A helical minibinder against L-rhamnose 1-epimerase

The starting design is an 89-residue helical minibinder, and its target is L-rhamnose 1-epimerase from Streptomyces.

Target sequence: MSTVPEQPSSPATRDASPGADAPRTVRRFASVIRLRPEKEAEYRALHADAWPQVLATLKRARIGNYSIFLRDGLLFSYLEYDGEDYDADQALIAADPTTQRWWELTDPCQQPVESAAAGESWAPAEEVFHLD

Starting design: SGILKLRARSYYNLMRAFRKIGNERLAAQAYRLIELMAANTEESKRELDELYREFQGLIVARLPYYERELADVSESLARPVRQIAEAAQ

Modelled complex:
Amino acid sequence: MSTVPEQPSSPATRDASPGADAPRTVRRFASVIRLRPEKEAEYRALHADAWPQVLATLKRARIGNYSIFLRDGLLFSYLEYDGEDYDADQALIAADPTTQRWWELTDPCQQPVESAAAGESWAPAEEVFHLD
Amino acid sequence: SGILKLRARSYYNLMRAFRKIGNERLAAQAYRLIELMAANTEESKRELDELYREFQGLIVARLPYYERELADVSESLARPVRQIAEAAQ
């Protein structure tokens, strides 16, 4: 088992833009955070009706296939990223005012796990297996 | 070098915390760091380096005060300011 391999290149086409001819690399990110038990109903209600502008910002930051799973008071997120500069795209998300208002509602529902790095909310999880 | 040891979300959390304790200068600088990271140009990277050094210097100058005040806002925010100060050493 290995980390995400680079996708095979698409054959060059006569009309393809450079992006259409180049392999696209998708990076996978998984993370974990605690859900405060007294906030579960609120958290579920928020995500049943996630704000369209928050979703649009995530897509503009090249994030897709984003899911959050809940088990035993832990939230597990999975997302895929196909951009070129992850740190800059994360900053684009953090600079969005609608996302900032969204975090004001979701952050009180969550508690970083003890092993989270200083200043982080979600703790990254290592990928130990992948199958295409 | 790695002058930015924290992710953009952490600077946003610091911006909110500095605003809550009434330090609008450090709050504005933390937010500006995020904007410069998002712009991601050679000019913005130069400005980012300069601003981070000023931001770091202000924190170091009053580190015990900021550690105390930010811990009262959020327990997880004392660690980022300590990390910023330790990088100056």

All structures here are predicted, and every effect comes from comparing computed interfaces rather than from measurement.

The binder's first helix rests Ala8 on the target's Ala91 and lays Arg9 and Tyr12 against Trp103, while Arg9 and Arg16 form salt bridges with the target's Asp107 and Glu104. Its second helix uses Ile34 and Ala38 to cover an alanine-rich target patch running from Ala91 to Ala95. A target loop containing Ala118, Gly119 and Glu120 meets the binder's Arg7 and Ser10, along with Arg79 and Pro80 from the fifth helix. Each mutant is built on and compared with the template, meaning the best design so far.

Mutant 1. Met37Glu puts an acid in the binder's second helix, where methionine only grazes the target's Ala88 and Ala91. The replacement is predicted to destabilize the complex, and the starting design remains the template. Glu37 lies against the target's Ala91 and Asp87, so repulsion between neighbouring negative charges is the likely cost.

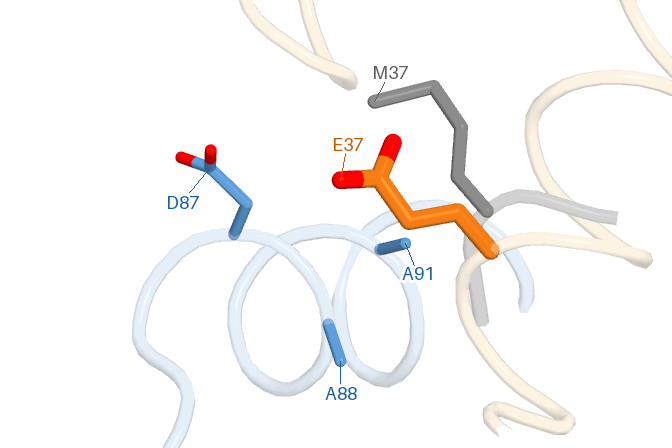
Met37Glu, with the old side chain in gray, the new one in orange and the target's Asp87, Ala88 and Ala91 in blue. Here and below, any dashes link polar atoms that lie close in one sampled model; the text goes by what most predictions agree on, which may be fewer bonds.

Mutant 2. Ser10Gln lengthens a first-helix residue that touches the target's Gly119 and hydrogen-bonds to its backbone. This is predicted to stabilize the complex, and the mutant becomes the template. Gln10 bonds to the backbone of the target's Ala118 instead and leans on Glu120, while the binder's Pro80 loses touch with Gly119. A longer neutral side chain may reach this loop more comfortably.

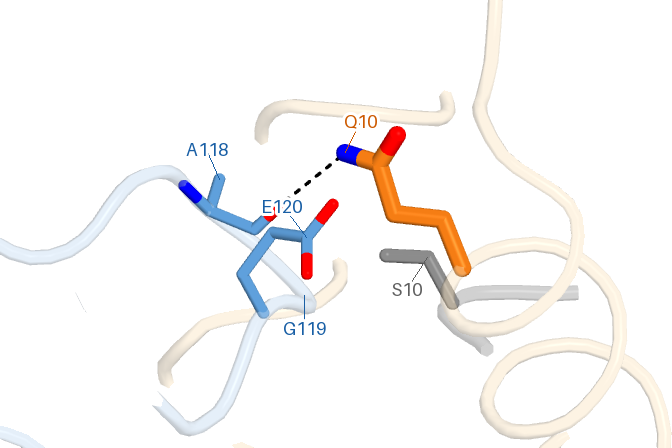
Ser10Gln beside the target's Ala118, Gly119 and Glu120.

Mutant 3. Met37Phe introduces an aromatic ring where the template's methionine rests on the target's Ala91. The prediction is a strongly destabilized complex, so methionine stays. Phe37 contacts the target's Asp87 and Ala91, but elsewhere the binder's Gln10 loses its hold on the loop, and Arg7 trades its salt bridge with the target's Glu120 for contact with Pro5. Accommodating the rigid ring probably shifts the binder.

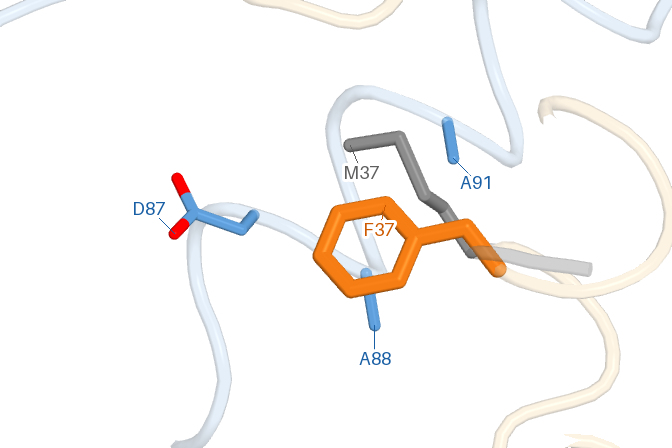
Met37Phe with the target's Asp87, Ala88 and Ala91.

Mutant 4. Tyr31Gln replaces a second-helix tyrosine that hydrogen-bonds to the target's Gln100 and to the backbone of Ala95. It is predicted to stabilize the complex and is carried forward. Gln31 keeps only the bond to Gln100, and the binder's Tyr12 gains one to that same residue's backbone. The smaller side chain may let the first helix settle more favorably.

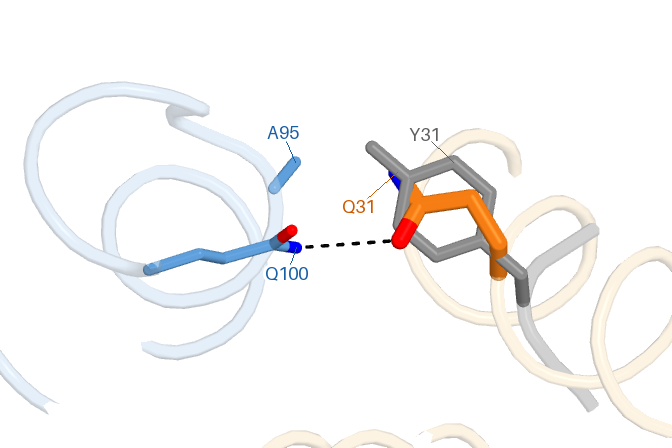
Tyr31Gln near the target's Ala95 and Gln100.

Mutant 5. Arg16Thr shortens a first-helix residue that, in the template, lies against the target's Glu104. Predicted stability is about the same, and the template keeps arginine. Thr16 has no consistent partner on the target, which suggests that the Glu104 contact contributes little.

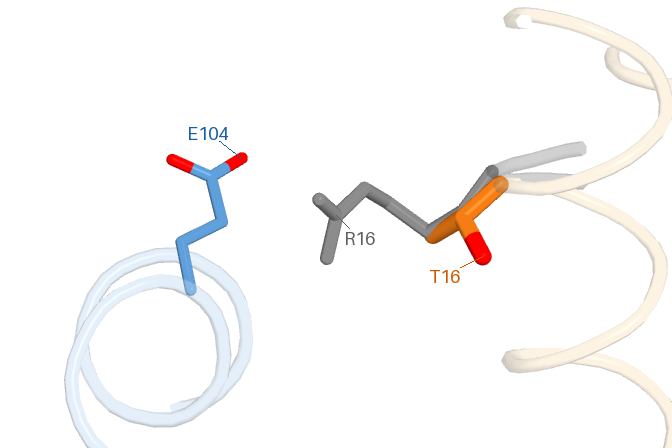
Arg16Thr and the target's Glu104.

Mutant 6. Tyr12Gln removes a first-helix ring that sits against the target's Gln100 and Trp103 and hydrogen-bonds to the Gln100 backbone. The replacement is predicted to destabilize the complex greatly and is dropped. Gln12 still touches both residues, but the hydrogen bond is gone, as is the contact between the binder's Gln10 and the target's Glu120. Glutamine probably cannot match tyrosine's combination of reach and broad aromatic surface.

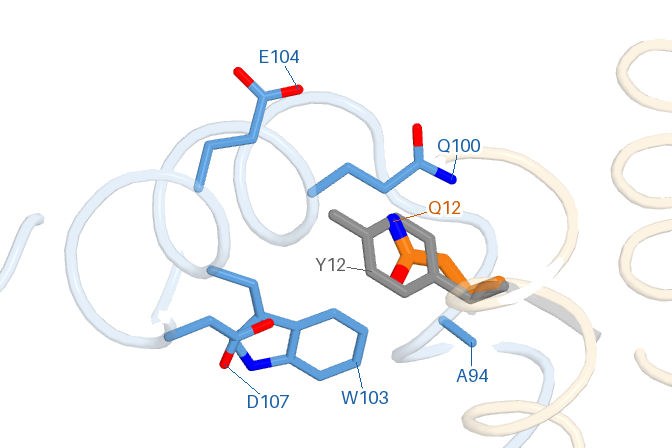
Tyr12Gln among the target's Ala94, Gln100, Trp103, Glu104 and Asp107.

Mutant 7. Arg7Ala trims a binder loop residue just ahead of the first helix, which in this template forms a salt bridge with the target's Glu6. The computed stability hardly changes, and arginine is retained. Ala7 still touches Glu6, while the binder's Gln10 slips off the target's Glu120. The salt bridge seems dispensable, as charge pairs exposed to water often are.

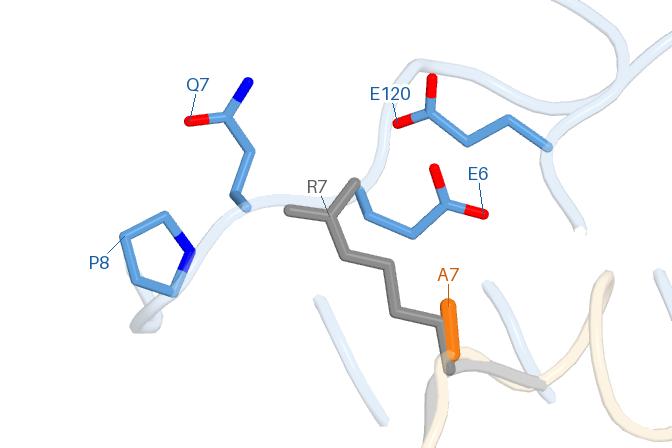
Arg7Ala with the target's Glu6, Gln7, Pro8 and Glu120.

Mutant 8. Gln10Lys places a positive charge where the binder's glutamine bonds to the backbone of the target's Ala118 and touches Glu120. A large destabilization is predicted, leaving the template unchanged. Lys10 abandons the loop for the target's Glu6, and the binder's Met37 gains contact with Ala91. Losing the backbone hydrogen bond is a plausible cause, since both serine and glutamine make one to this loop.

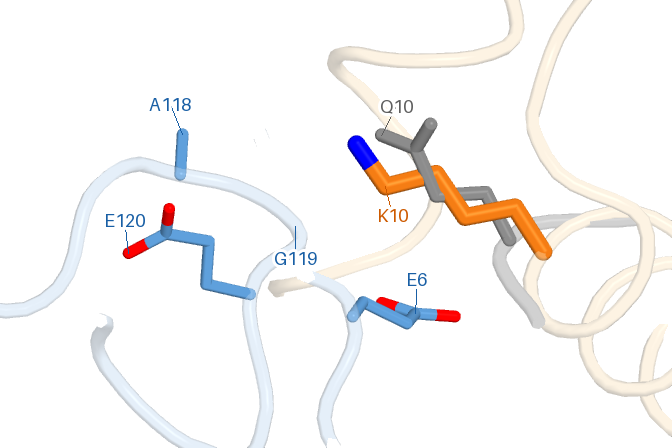
Gln10Lys with the target's Glu6, Ala118, Gly119 and Glu120.

Mutant 9. Arg9Asn changes a first-helix arginine that lies on the target's Trp103, pairs with Asp107 and hydrogen-bonds to Thr3. This is predicted to destabilize the complex, so Arg9 stays. Asn9 makes no lasting contact, and the neighbouring Gln10 lets go of the target loop. Asparagine appears too short to cover the tryptophan, and it has no charge to offer the aspartate.

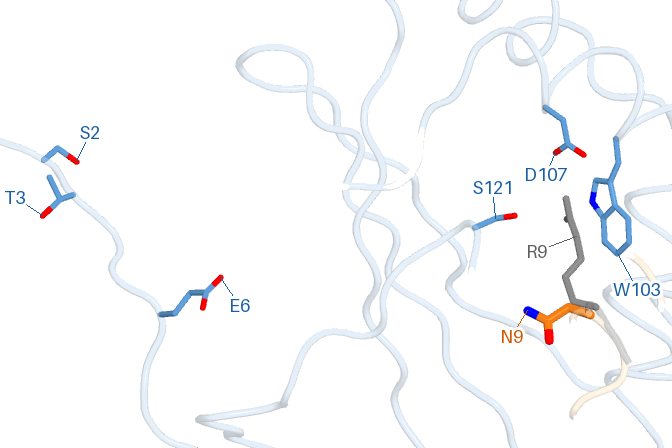
Arg9Asn with target residues including Thr3, Trp103 and Asp107.

Mutant 10. Arg79Lys exchanges one basic residue for another in the fifth helix, at a position touching the target's Ala118. The exchange is predicted to be neutral and is not adopted. Lys79 makes the same contact, so arginine's particular head group is probably unimportant here.

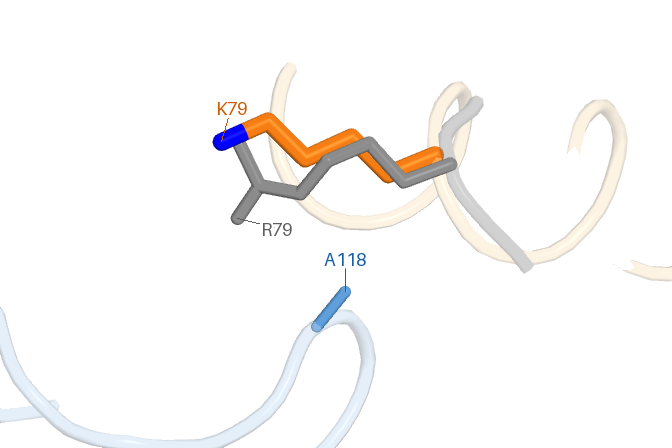
Arg79Lys next to the target's Ala118.

Mutant 11. Met15Val alters a first-helix residue that only brushes the target's Gln100. The modelled complex is destabilized, and the template keeps methionine. Val15 has no stable target contact. The binder's Gln10 leaves the target loop, Tyr12 moves its hydrogen bond from the target's Gln100 to Glu104, and Ala8 picks up the target's Gln90. The contacts of position 15 itself do not explain the result, but valine's branched side chain suits helices less well and may disturb its neighbours.

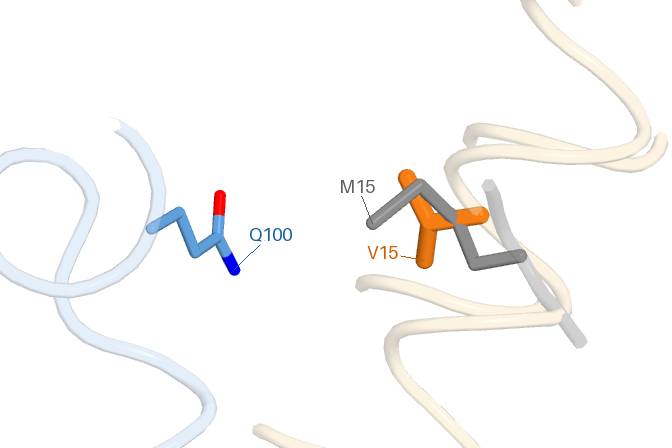
Met15Val near the target's Gln100.

Mutant 12. Met37Ile puts a branched aliphatic residue where the binder's methionine makes glancing contact with the target's Ala88 and Ala91. It is predicted neither to stabilize nor to destabilize the complex, and the template stands. Ile37 rests on Ala91 with no changes elsewhere. Unlike glutamate and phenylalanine, it stays off the target's Asp87, which may be why it is tolerated.

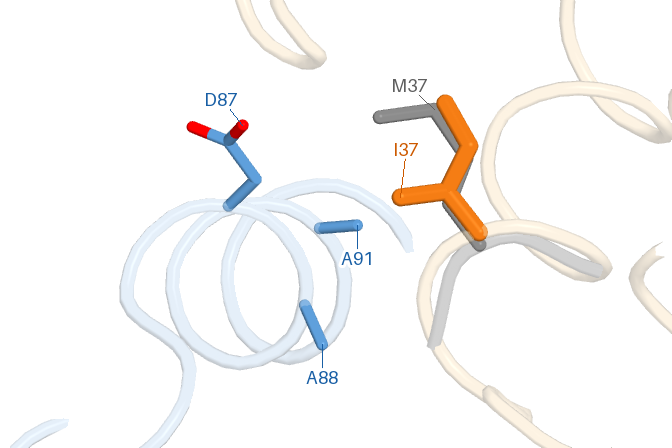
Met37Ile with the target's Asp87, Ala88 and Ala91.

Mutant 13. Arg7Gly removes the whole side chain from the binder loop residue that pairs with the target's Glu6. The replacement is predicted to destabilize the complex and is set aside. Gly7 scarcely reaches Glu6, and the binder's Gln10 and Ile34 lose contact with the target's Glu120 and Ala91, respectively. Because alanine is tolerated here, glycine's extra backbone flexibility is a likelier cause than the missing charge.

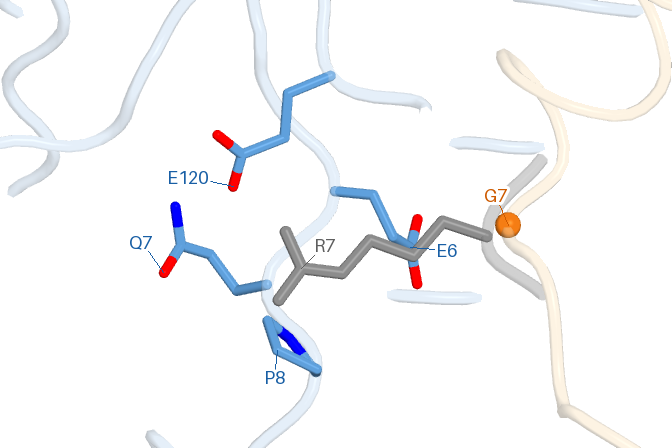
Arg7Gly with the target's Glu6, Gln7, Pro8 and Glu120.

Mutant 14. Leu77Met changes a fifth-helix leucine that just skims the target's Gly119. Predicted stability stays level, so leucine remains. Met77 makes fuller contact with Gly119, but that gain may be too small to matter, or be offset by the cost of ordering a more flexible side chain.

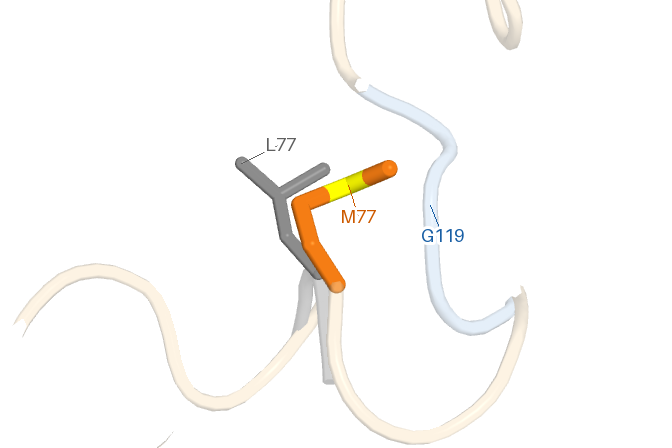
Leu77Met beside the target's Gly119.

Mutant 15. Pro80Leu replaces a fifth-helix proline that sits against the target's Ala118 and Gly119. This is predicted to stabilize the complex, and Leu80 joins the template. Leucine touches only Ala118, and the binder's Gln10 and Arg79 lose their packing against Glu120 and Ala118, respectively. New hydrogen bonds, however, link the binder's Asn13 to the target's Ser121 and the binder's Ser76 to the Gly119 backbone. Removing proline may relax the helix and bring these polar groups into line.

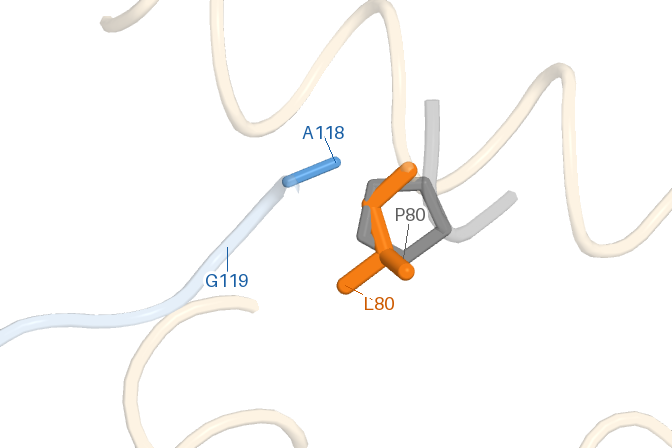
Pro80Leu beside the target's Ala118 and Gly119.

Mutant 16. Ala8Phe enlarges a small first-helix residue that rests on the target's Ala91. The complex is predicted to be sharply destabilized, and alanine is kept. Phe8 touches the target's Gln90, Ala91, Ala94 and Trp103, and the binder's Arg9, Gln10 and Met37 also gain contacts. These gains do not explain the outcome, though the ring may be crowding a space suited to a methyl group.

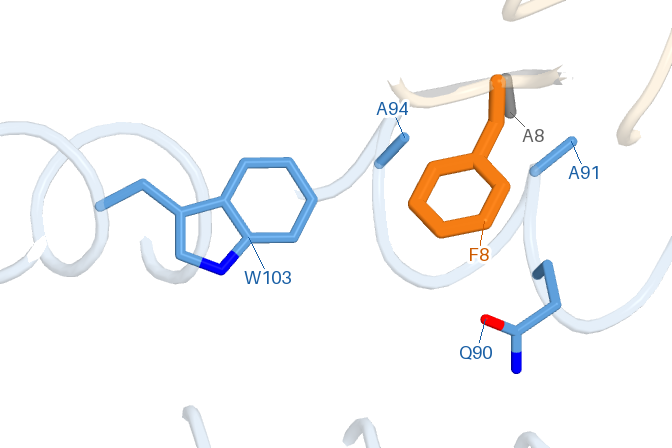
Ala8Phe among the target's Gln90, Ala91, Ala94 and Trp103.

The best design of the series is Ser10Gln + Tyr31Gln + Pro80Leu, which is predicted to form a far more stable complex than the starting design. Its interface is modelled with confidence.

Final design: SGILKLRARQYYNLMRAFRKIGNERLAAQAQRLIELMAANTEESKRELDELYREFQGLIVARLPYYERELADVSESLARLVRQIAEAAQ

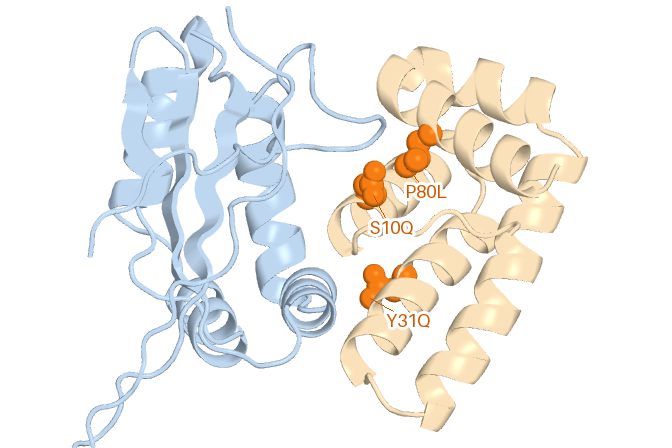
The whole final complex, with the target in pale blue, the binder in pale orange and the side chains that differ from the start as orange spheres.

Against this target, the predictions favor a first helix with a small residue at position 8, arginine at 9 and tyrosine at 12. These face the target's Ala91, Gln100, Trp103 and Asp107. On the second helix, glutamine is preferred to tyrosine at 31. The binder's Ile34 and Ala38 cover the alanine-rich patch in both the starting and final designs, although neither is varied here.

The target loop from Ala118 to Ser121 appears to want neutral hydrogen-bonding partners, especially for its backbone. Glutamine is the best residue tried at binder position 10, and leucine in place of proline at 80 comes with further bonds from Asn13 and Ser76. Binder positions 16, 77 and 79 tolerate the replacements tried, position 7 accepts alanine, and position 37 takes methionine or isoleucine.

The predictions argue against phenylalanine at binder positions 8 and 37, an acid beside the target's Asp87, lysine at 10, glycine at 7 and valine at 15. They also argue against trading the binder's Arg9 or Tyr12 for smaller amides, as both appear to anchor it around the target's Trp103.